Engineer: The target is a nuclear transport factor 2 family protein from Myxococcia, and the binder is a nanobody. Both chains are numbered straight through from their first residue.
Target sequence: MRPCYQVRLTRPCIGKPEHGGSAAAQNGRMIPVMSKLEEIETIKQLKYRYLRCLDTKKWAELSETFTEDAQAAYDSGKYTYDGRDAIMKFLEESLGDASIVSRHQGHHPEIEIRDDGTARGTWYLEDYVIFGGMGAELSGAAFYEDEYVKVDGEWKIRTTGYARTYEQFSGRDGVQQLRTMFQQPEKADAAK
Starting nanobody: QVQLQESGGGLVQAGGSLRLSCAASGRTSSINVMGWFRQAPGKEREFVAAINFDYNYPYDADSVKGRFAISRDNAKNTVYLQMNSLKPEDTAVYYCAAARLFSQFSPSSSSLYWGQGTQVTVSS
Nothing here was measured in a lab: the structures are modelled, and each effect is called from how a structure prediction model scores the interface. Step one is Asn32Tyr, in the first binding loop (CDR1). What does it do?

Analyst: It strengthens the predicted association with the target, so Tyr32 is carried forward. The binder's Asn32 only grazes the target's Lys78 and Tyr79, while Tyr32 rests against Lys78. The larger aromatic ring probably offers more surface to that lysine.

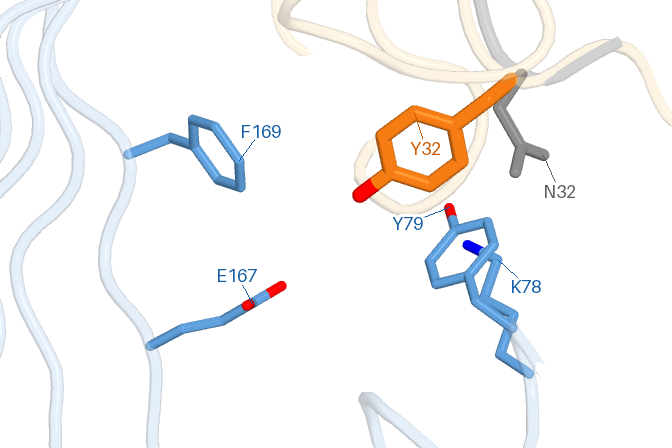
Asn32Tyr in close-up, with the old side chain in gray, the new one in orange and the target's Lys78, Tyr79, Glu167 and Phe169 in blue. In every panel, a dashed line is a polar contact in that particular model; only those that persist from model to model count as bonds in the text.

Engineer: Next, on the current lead, Asn52Gly in CDR2. Asn52 sits near the target's Phe169. The consequence?

Analyst: Decline, as predicted. Asn52 makes only slight contact with Phe169, but with Gly52 the model no longer settles on a placement for the binder. Glycine has no side chain to offer, and its added flexibility may unsettle the loop. Asn52 stays.

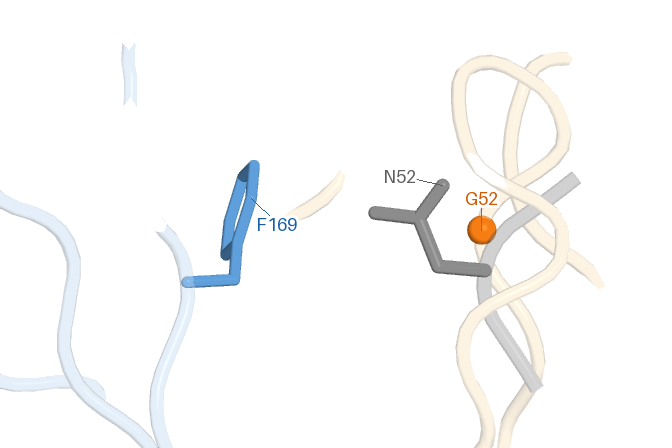
Asn52Gly in close-up, with the target's Phe169.

Engineer: Now Ala99Arg, in the long CDR3 loop. Ala99 has no lasting contact with the target. How does the variant compare with the current lead?

Analyst: It probably outperforms it, by a large predicted margin, and Arg99 is carried forward. Arg99 itself only skims the target's Glu93, though its positive charge plausibly suits that acidic spot. The whole pose also shifts. The binder's Tyr57 now packs on the target's Met134 and Ala136 and bonds to the backbone of Gly135, while Phe47 and Phe102 let go of Met134. The contacts don't show which change matters most.

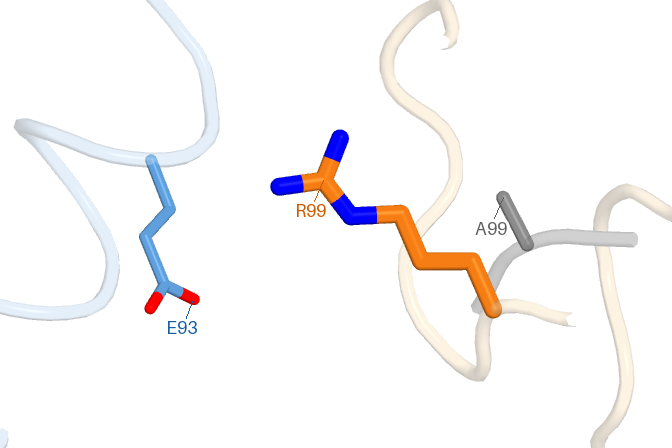
Ala99Arg in close-up, with the target's Glu93.

Engineer: Then Ser103Gly, also in CDR3. Ser103 hydrogen-bonds to the backbone of the target's Ser94 and packs against that residue. Weaker or stronger?

Analyst: Weaker, and by a lot, in the model's estimate. Gly103 merely brushes the target's Ser94 and Ile100. Glycine cannot replace a side-chain hydrogen bond, which may be part of the cost. Tyr32 also loses Lys78 and Tyr79, and Leu101 loses Glu93. Ser103 stays.

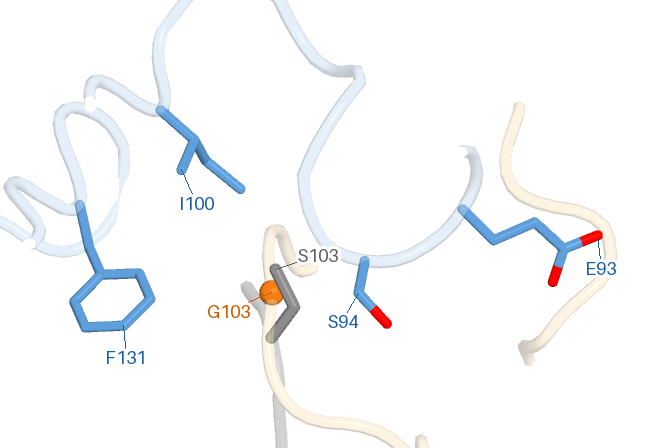
Ser103Gly in close-up, with the target's Glu93, Ser94, Ile100 and Phe131.

Engineer: Four mutations together: Asp54Ser and Tyr57Asn in CDR2, Phe102Met and Ser106Arg in CDR3. One word?

Analyst: Decline, and a large one by prediction. In the current lead, Asp54 forms a salt bridge with the target's Lys78, Tyr57 packs around Met134, Ala136, Phe169 and Gly171, Phe102 packs on Phe131 and Phe169, and Ser106 hydrogen-bonds to Asp97. The variant gets no reliable pose, so its own contacts can't be read. Serine has no charge to pair with Lys78, a likely loss, but the four can't be separated. None is kept.

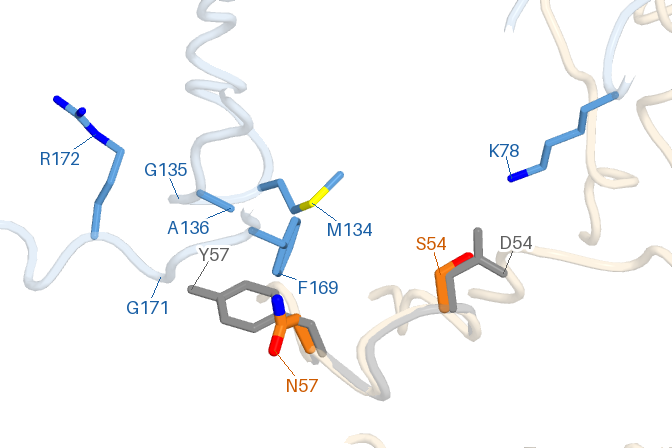
Tyr57Asn and Asp54Ser, the variant laid onto the earlier design's pose, with the target's Lys78, Met134, Gly135, Ala136, Phe169, Gly171 and Arg172.

Engineer: Another four: Tyr32Ile in CDR1, with Phe102Gly, Ser108Lys and Ser110Gly in CDR3. How does that compare with the current lead?

Analyst: It probably underperforms, by a wide predicted margin, and again no trustworthy pose emerges. Tyr32 had packed on the target's Lys78 and Tyr79, and Phe102 on Phe131 and Phe169. Ser110 only grazed Glu93, and Ser108 had no lasting contact. Taking the ring from position 102 probably hurts, though its share is unknown. The lead is unchanged.

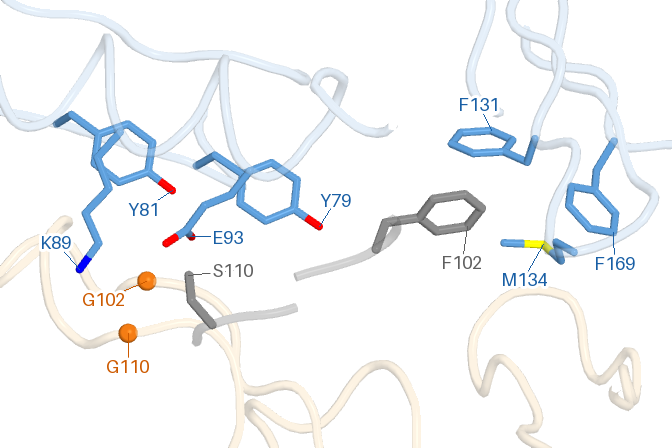
Phe102Gly and Ser110Gly, the variant laid onto the earlier design's pose, with the target's Tyr79, Tyr81, Lys89, Glu93, Phe131, Met134 and Phe169.

Engineer: A single one: Ser109Leu, towards the far end of CDR3. Does it weaken or strengthen the association?

Analyst: It weakens it greatly, according to the model. Ser109 has no lasting contact to lose, and Leu109 leaves the binder without a dependable placement. The contacts don't explain this. Ser109 stays.

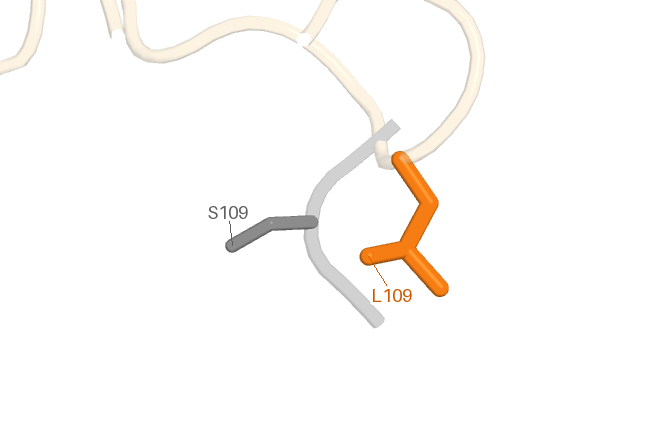
Ser109Leu, the variant laid onto the earlier design's pose, with no target residue close enough to be drawn.

Engineer: Four more: Tyr32Phe in CDR1, Asp54Ser in CDR2, Phe102Leu and Ser106Glu in CDR3. The consequence?

Analyst: Decline, again large in the prediction, with no pose to rely on. At stake are Asp54's salt bridge with the target's Lys78, Phe102's packing on Phe131 and Phe169, and Ser106's hydrogen bond to Asp97. Glu106 would put a negative charge near that aspartate, a plausible source of repulsion, but the set doesn't isolate it. All four are dropped.

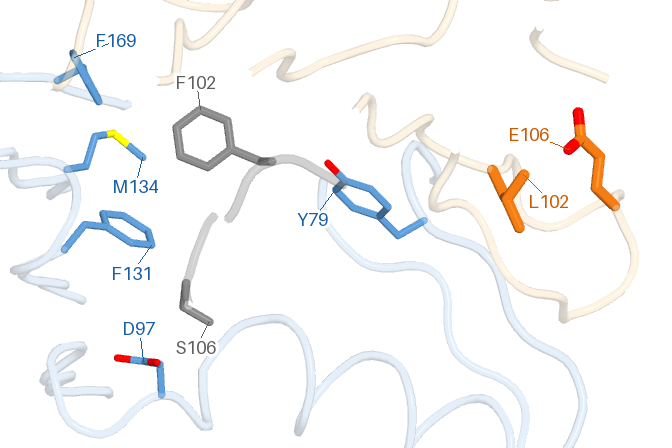
Phe102Leu and Ser106Glu, the variant laid onto the earlier design's pose, with the target's Tyr79, Asp97, Phe131, Met134 and Phe169.

Engineer: Now Tyr32Asn, which restores the starting residue, along with Leu101Phe, Gln104Asp and Ser106Asn in CDR3. How does the set fare?

Analyst: It probably matches the current lead, so nothing is carried forward. Asn32 only grazes the target's Lys78 and Tyr79. Phe101 keeps Phe90 and Glu93 but gives up Tyr79. Asp104 keeps Gln104's hydrogen bonds to Ser99 and to the backbone of Gly133 and Met134, and adds Gly132. Asn106 bonds to both Asp97 and Ser99. Gains and losses may simply offset each other.

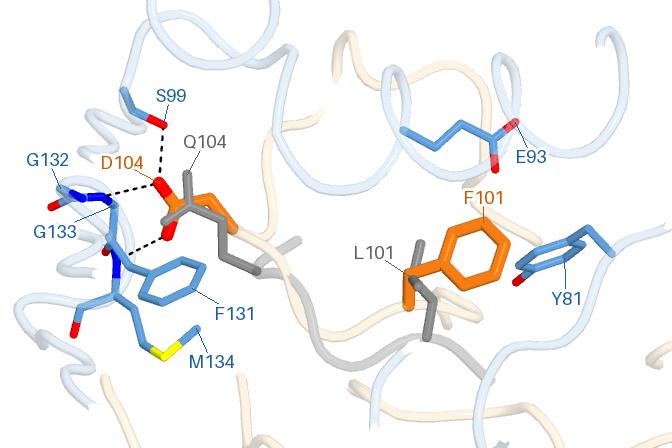
Gln104Asp and Leu101Phe in close-up, with the target's Tyr81, Glu93, Ser99, Phe131, Gly132, Gly133 and Met134.

Engineer: Leu101Gly alone, in CDR3. Leu101 packs on the target's Tyr79, Phe90 and Glu93. Weaker or stronger?

Analyst: Weaker, the model predicts. Gly101 just touches Tyr79, and the lost leucine bulk probably costs hydrophobic contact. The binder's Asp54 gains a hydrogen bond to Tyr79, and Phe102 trades Phe169 for Tyr79. Leu101 stays.

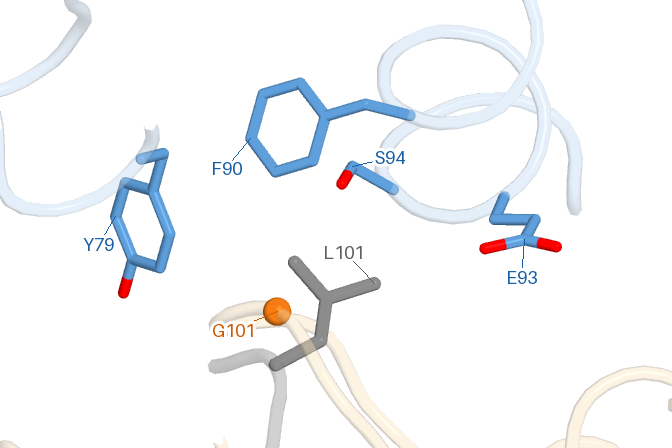
Leu101Gly in close-up, with the target's Tyr79, Phe90, Glu93 and Ser94.

Engineer: Four at once: Tyr59Gln in CDR2, with Leu101Gly, Ser103Gly and Gln104Asp in CDR3. One word?

Analyst: Improvement, and a large one by prediction. All four are carried forward. Gln59 and both glycines touch the target only lightly, whereas Asp104 holds Ser99 and the backbone of Gly132, Gly133 and Met134. The pose shifts: Arg99 gains a salt bridge with the target's Asp97, Asn52 packs on Phe169, and Phe47 packs on Met134. Each glycine alone looked harmful in the earlier lead, so the benefit seems to depend on the combination. No single mutation can claim it.

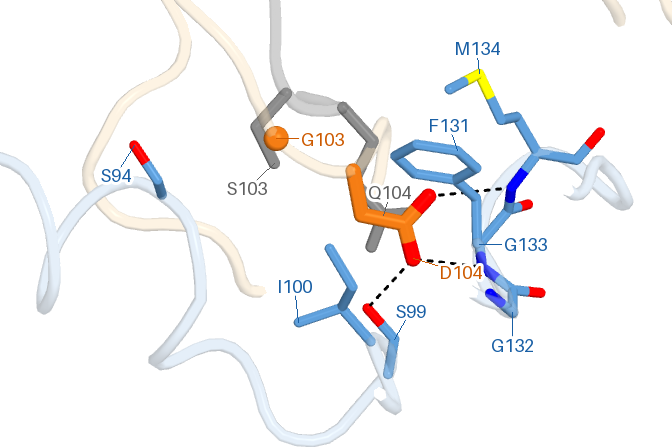
Gln104Asp and Ser103Gly in close-up, with the target's Ser94, Ser99, Ile100, Phe131, Gly132, Gly133 and Met134.

Engineer: On that new lead: Tyr32Leu, Asn52Leu, Phe102Leu and Ser109Asn. How do they compare with it?

Analyst: They probably underperform, by a large predicted margin. Leu32 packs on the target's Ser94, and Leu52 moves from Phe169 to Phe131 and Met134. Leu102 gives up Phe102's packing on Tyr79, Leu95 and Val129, and Asn109 loses Ser109's hydrogen bond to Asp97. In the shifted pose, Asp104 also drops Ser99. Lost polar contacts may outweigh the new greasy ones, but the blame can't be divided. None is kept.

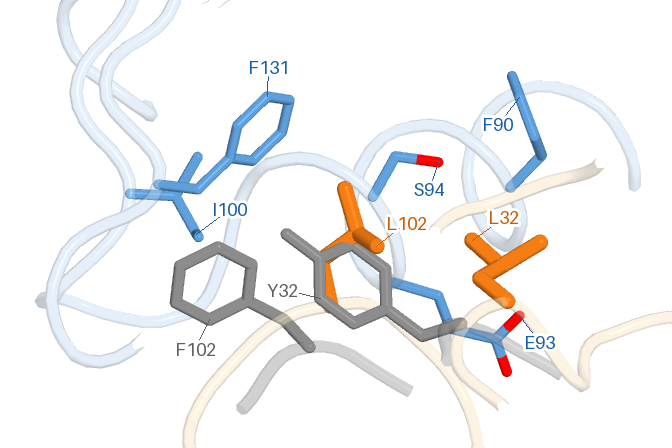
Phe102Leu and Tyr32Leu, the old binder laid onto the new pose, with the target's Phe90, Glu93, Ser94, Ile100 and Phe131.

Engineer: Next, Asp54Ser in CDR2 with Phe102Ile, Gly103Glu and Asp104Val in CDR3. Weaker or stronger?

Analyst: Much weaker, in the model's view, with no firm pose. The current lead relies on Asp54's salt bridge with the target's Lys78, Phe102's packing on Tyr79, Leu95, Val129 and Phe131, and Asp104's hydrogen bonds. Valine's side chain can't make those bonds, a probable part of the loss. All four are dropped.

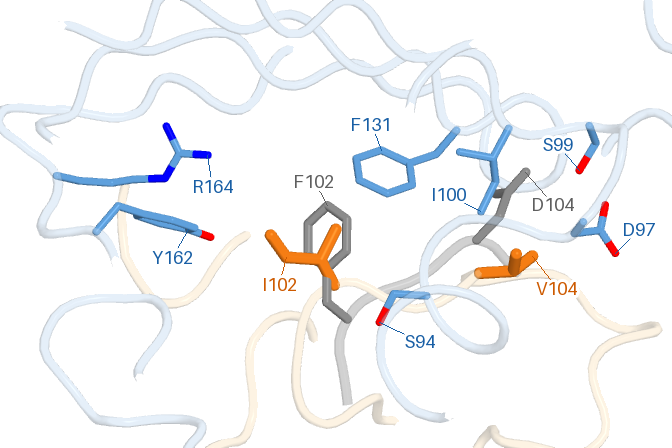
Asp104Val and Phe102Ile in close-up, with the target's Ser94, Asp97, Ser99, Ile100, Phe131, Tyr162 and Arg164.

Engineer: Tyr57Glu alone, in CDR2. Tyr57 packs on the target's Phe169 and Ser170. The consequence?

Analyst: None to speak of, by prediction. Glu57 still packs on Phe169 but leaves Ser170, so this edge of the interface may ask little of the side chain. With no gain, Tyr57 stays.

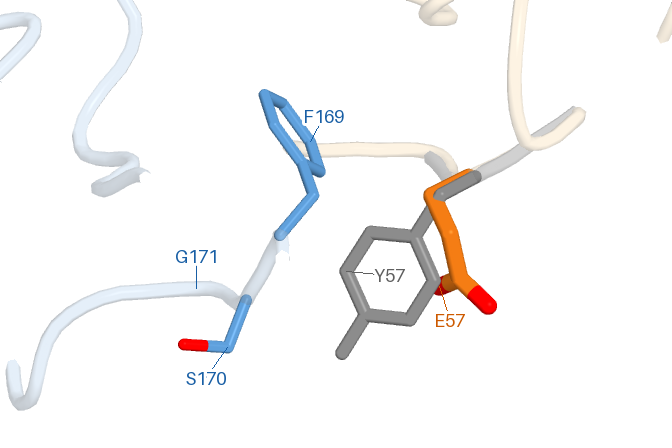
Tyr57Glu in close-up, with the target's Phe169, Ser170 and Gly171.

Engineer: Asn52Val in CDR2, with Asp104Phe, Ser106Thr and Ser111Lys in CDR3. How does this set compare?

Analyst: It probably underperforms, and the predicted gap is large. Phe104 packs on the target's Ser99 and Gly133 but makes none of Asp104's hydrogen bonds, a likely cost. Val52 keeps Phe169 and adds Met134, Thr106 reaches Asp189, and Lys111 finds nothing lasting. The pose shifts too, losing Tyr55's hydrogen bond to Glu167 and Arg99's to the backbone of Glu93. The lead stands.

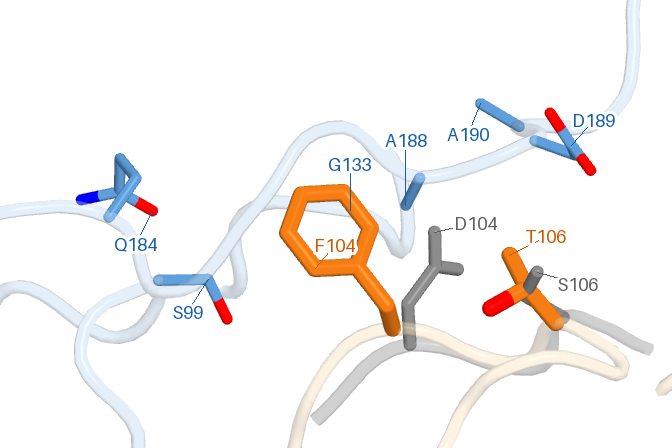
Asp104Phe and Ser106Thr, the old binder laid onto the new pose, with the target's Ser99, Gly133, Gln184, Ala188, Asp189 and Ala190.

Engineer: Four in CDR3: Gly101Tyr, Phe102Tyr, Ser110Ala and Ser111Asp. Weaker or stronger?

Analyst: Weaker, as modelled. Tyr101 packs on the target's Tyr79, and Tyr102 keeps its backbone hydrogen bonds to Tyr79 and Ser94 but loses Leu95 and Val129. Ala110's backbone bonds to Asp97. Asp111 sits near Glu93, where like charges probably repel, and Arg99 loses its salt bridge with Asp97. The set isn't adopted.

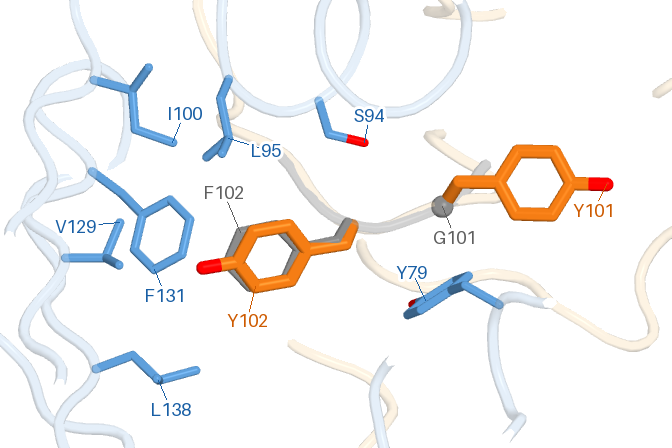
Phe102Tyr and Gly101Tyr in close-up, with the target's Tyr79, Ser94, Leu95, Ile100, Val129, Phe131 and Leu138.

Engineer: Back to position 57 with Tyr57Leu. One word?

Analyst: None, or close to it, in the prediction. Leu57 packs on the same two target residues, Phe169 and Ser170, as Tyr57 does. Together with the glutamate result, this suggests a tolerant position. Tyr57 stays.

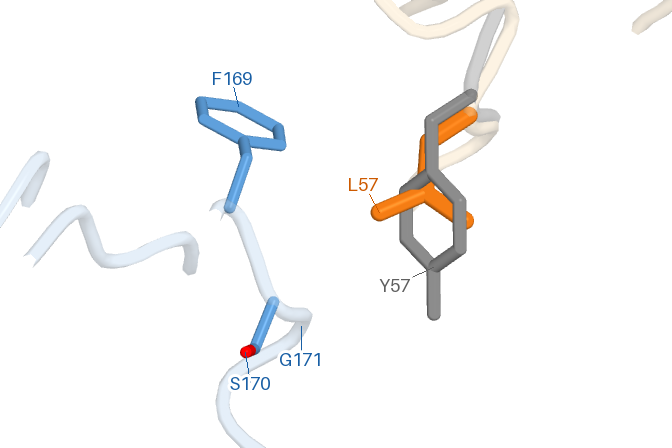
Tyr57Leu in close-up, with the target's Phe169, Ser170 and Gly171.

Engineer: Which design ends up best overall?

Analyst: The one carrying Asn32Tyr, Ala99Arg, Tyr59Gln, Leu101Gly, Ser103Gly and Gln104Asp, predicted to be far better than the start.
Best design: QVQLQESGGGLVQAGGSLRLSCAASGRTSSIYVMGWFRQAPGKEREFVAAINFDYNYPQDADSVKGRFAISRDNAKNTVYLQMNSLKPEDTAVYYCAARRGFGDFSPSSSSLYWGQGTQVTVSS

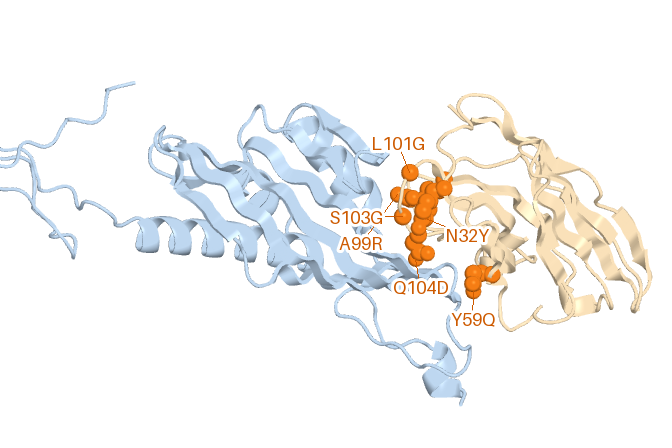
The whole final complex, with the target in pale blue, the binder in pale orange and the side chains that differ from the start as orange spheres.

Engineer: So what does this target want from a binder?

Analyst: The predictions favor charges that complement the target's. Arg99 suits the acidic stretch around Glu93 and Asp97, and Asp54 pairs with Lys78. Every set that replaced Asp54 with serine fared far worse, though never in isolation. Adding acids near Glu93 or Asp97 looks risky, again only from combined changes.

Position 102 favors phenylalanine, packed among Tyr79, Leu95, Val129 and Phe131. Every set that replaced it did worse, the tyrosine set less severely. Position 104 favors a polar side chain, aspartate or glutamine, that can bond to Ser99 and the backbone near Gly133. The sets with valine or phenylalanine there fell far behind.

Asn52 is best kept: glycine alone hurt, and the sets with leucine or valine did worse still. Ser109 should stay too, since leucine alone was very costly. Position 57 is freer, with tyrosine, glutamate and leucine about equal in the final setting. Tyr32 helped at first, but a set restoring asparagine broke even, so its value is less certain.

Glycines at 101 and 103 call for care: each hurt alone, yet both belong to the best combination. Phe47, Tyr55 and Phe105 also touch the target, but they were never varied, so their importance remains untested.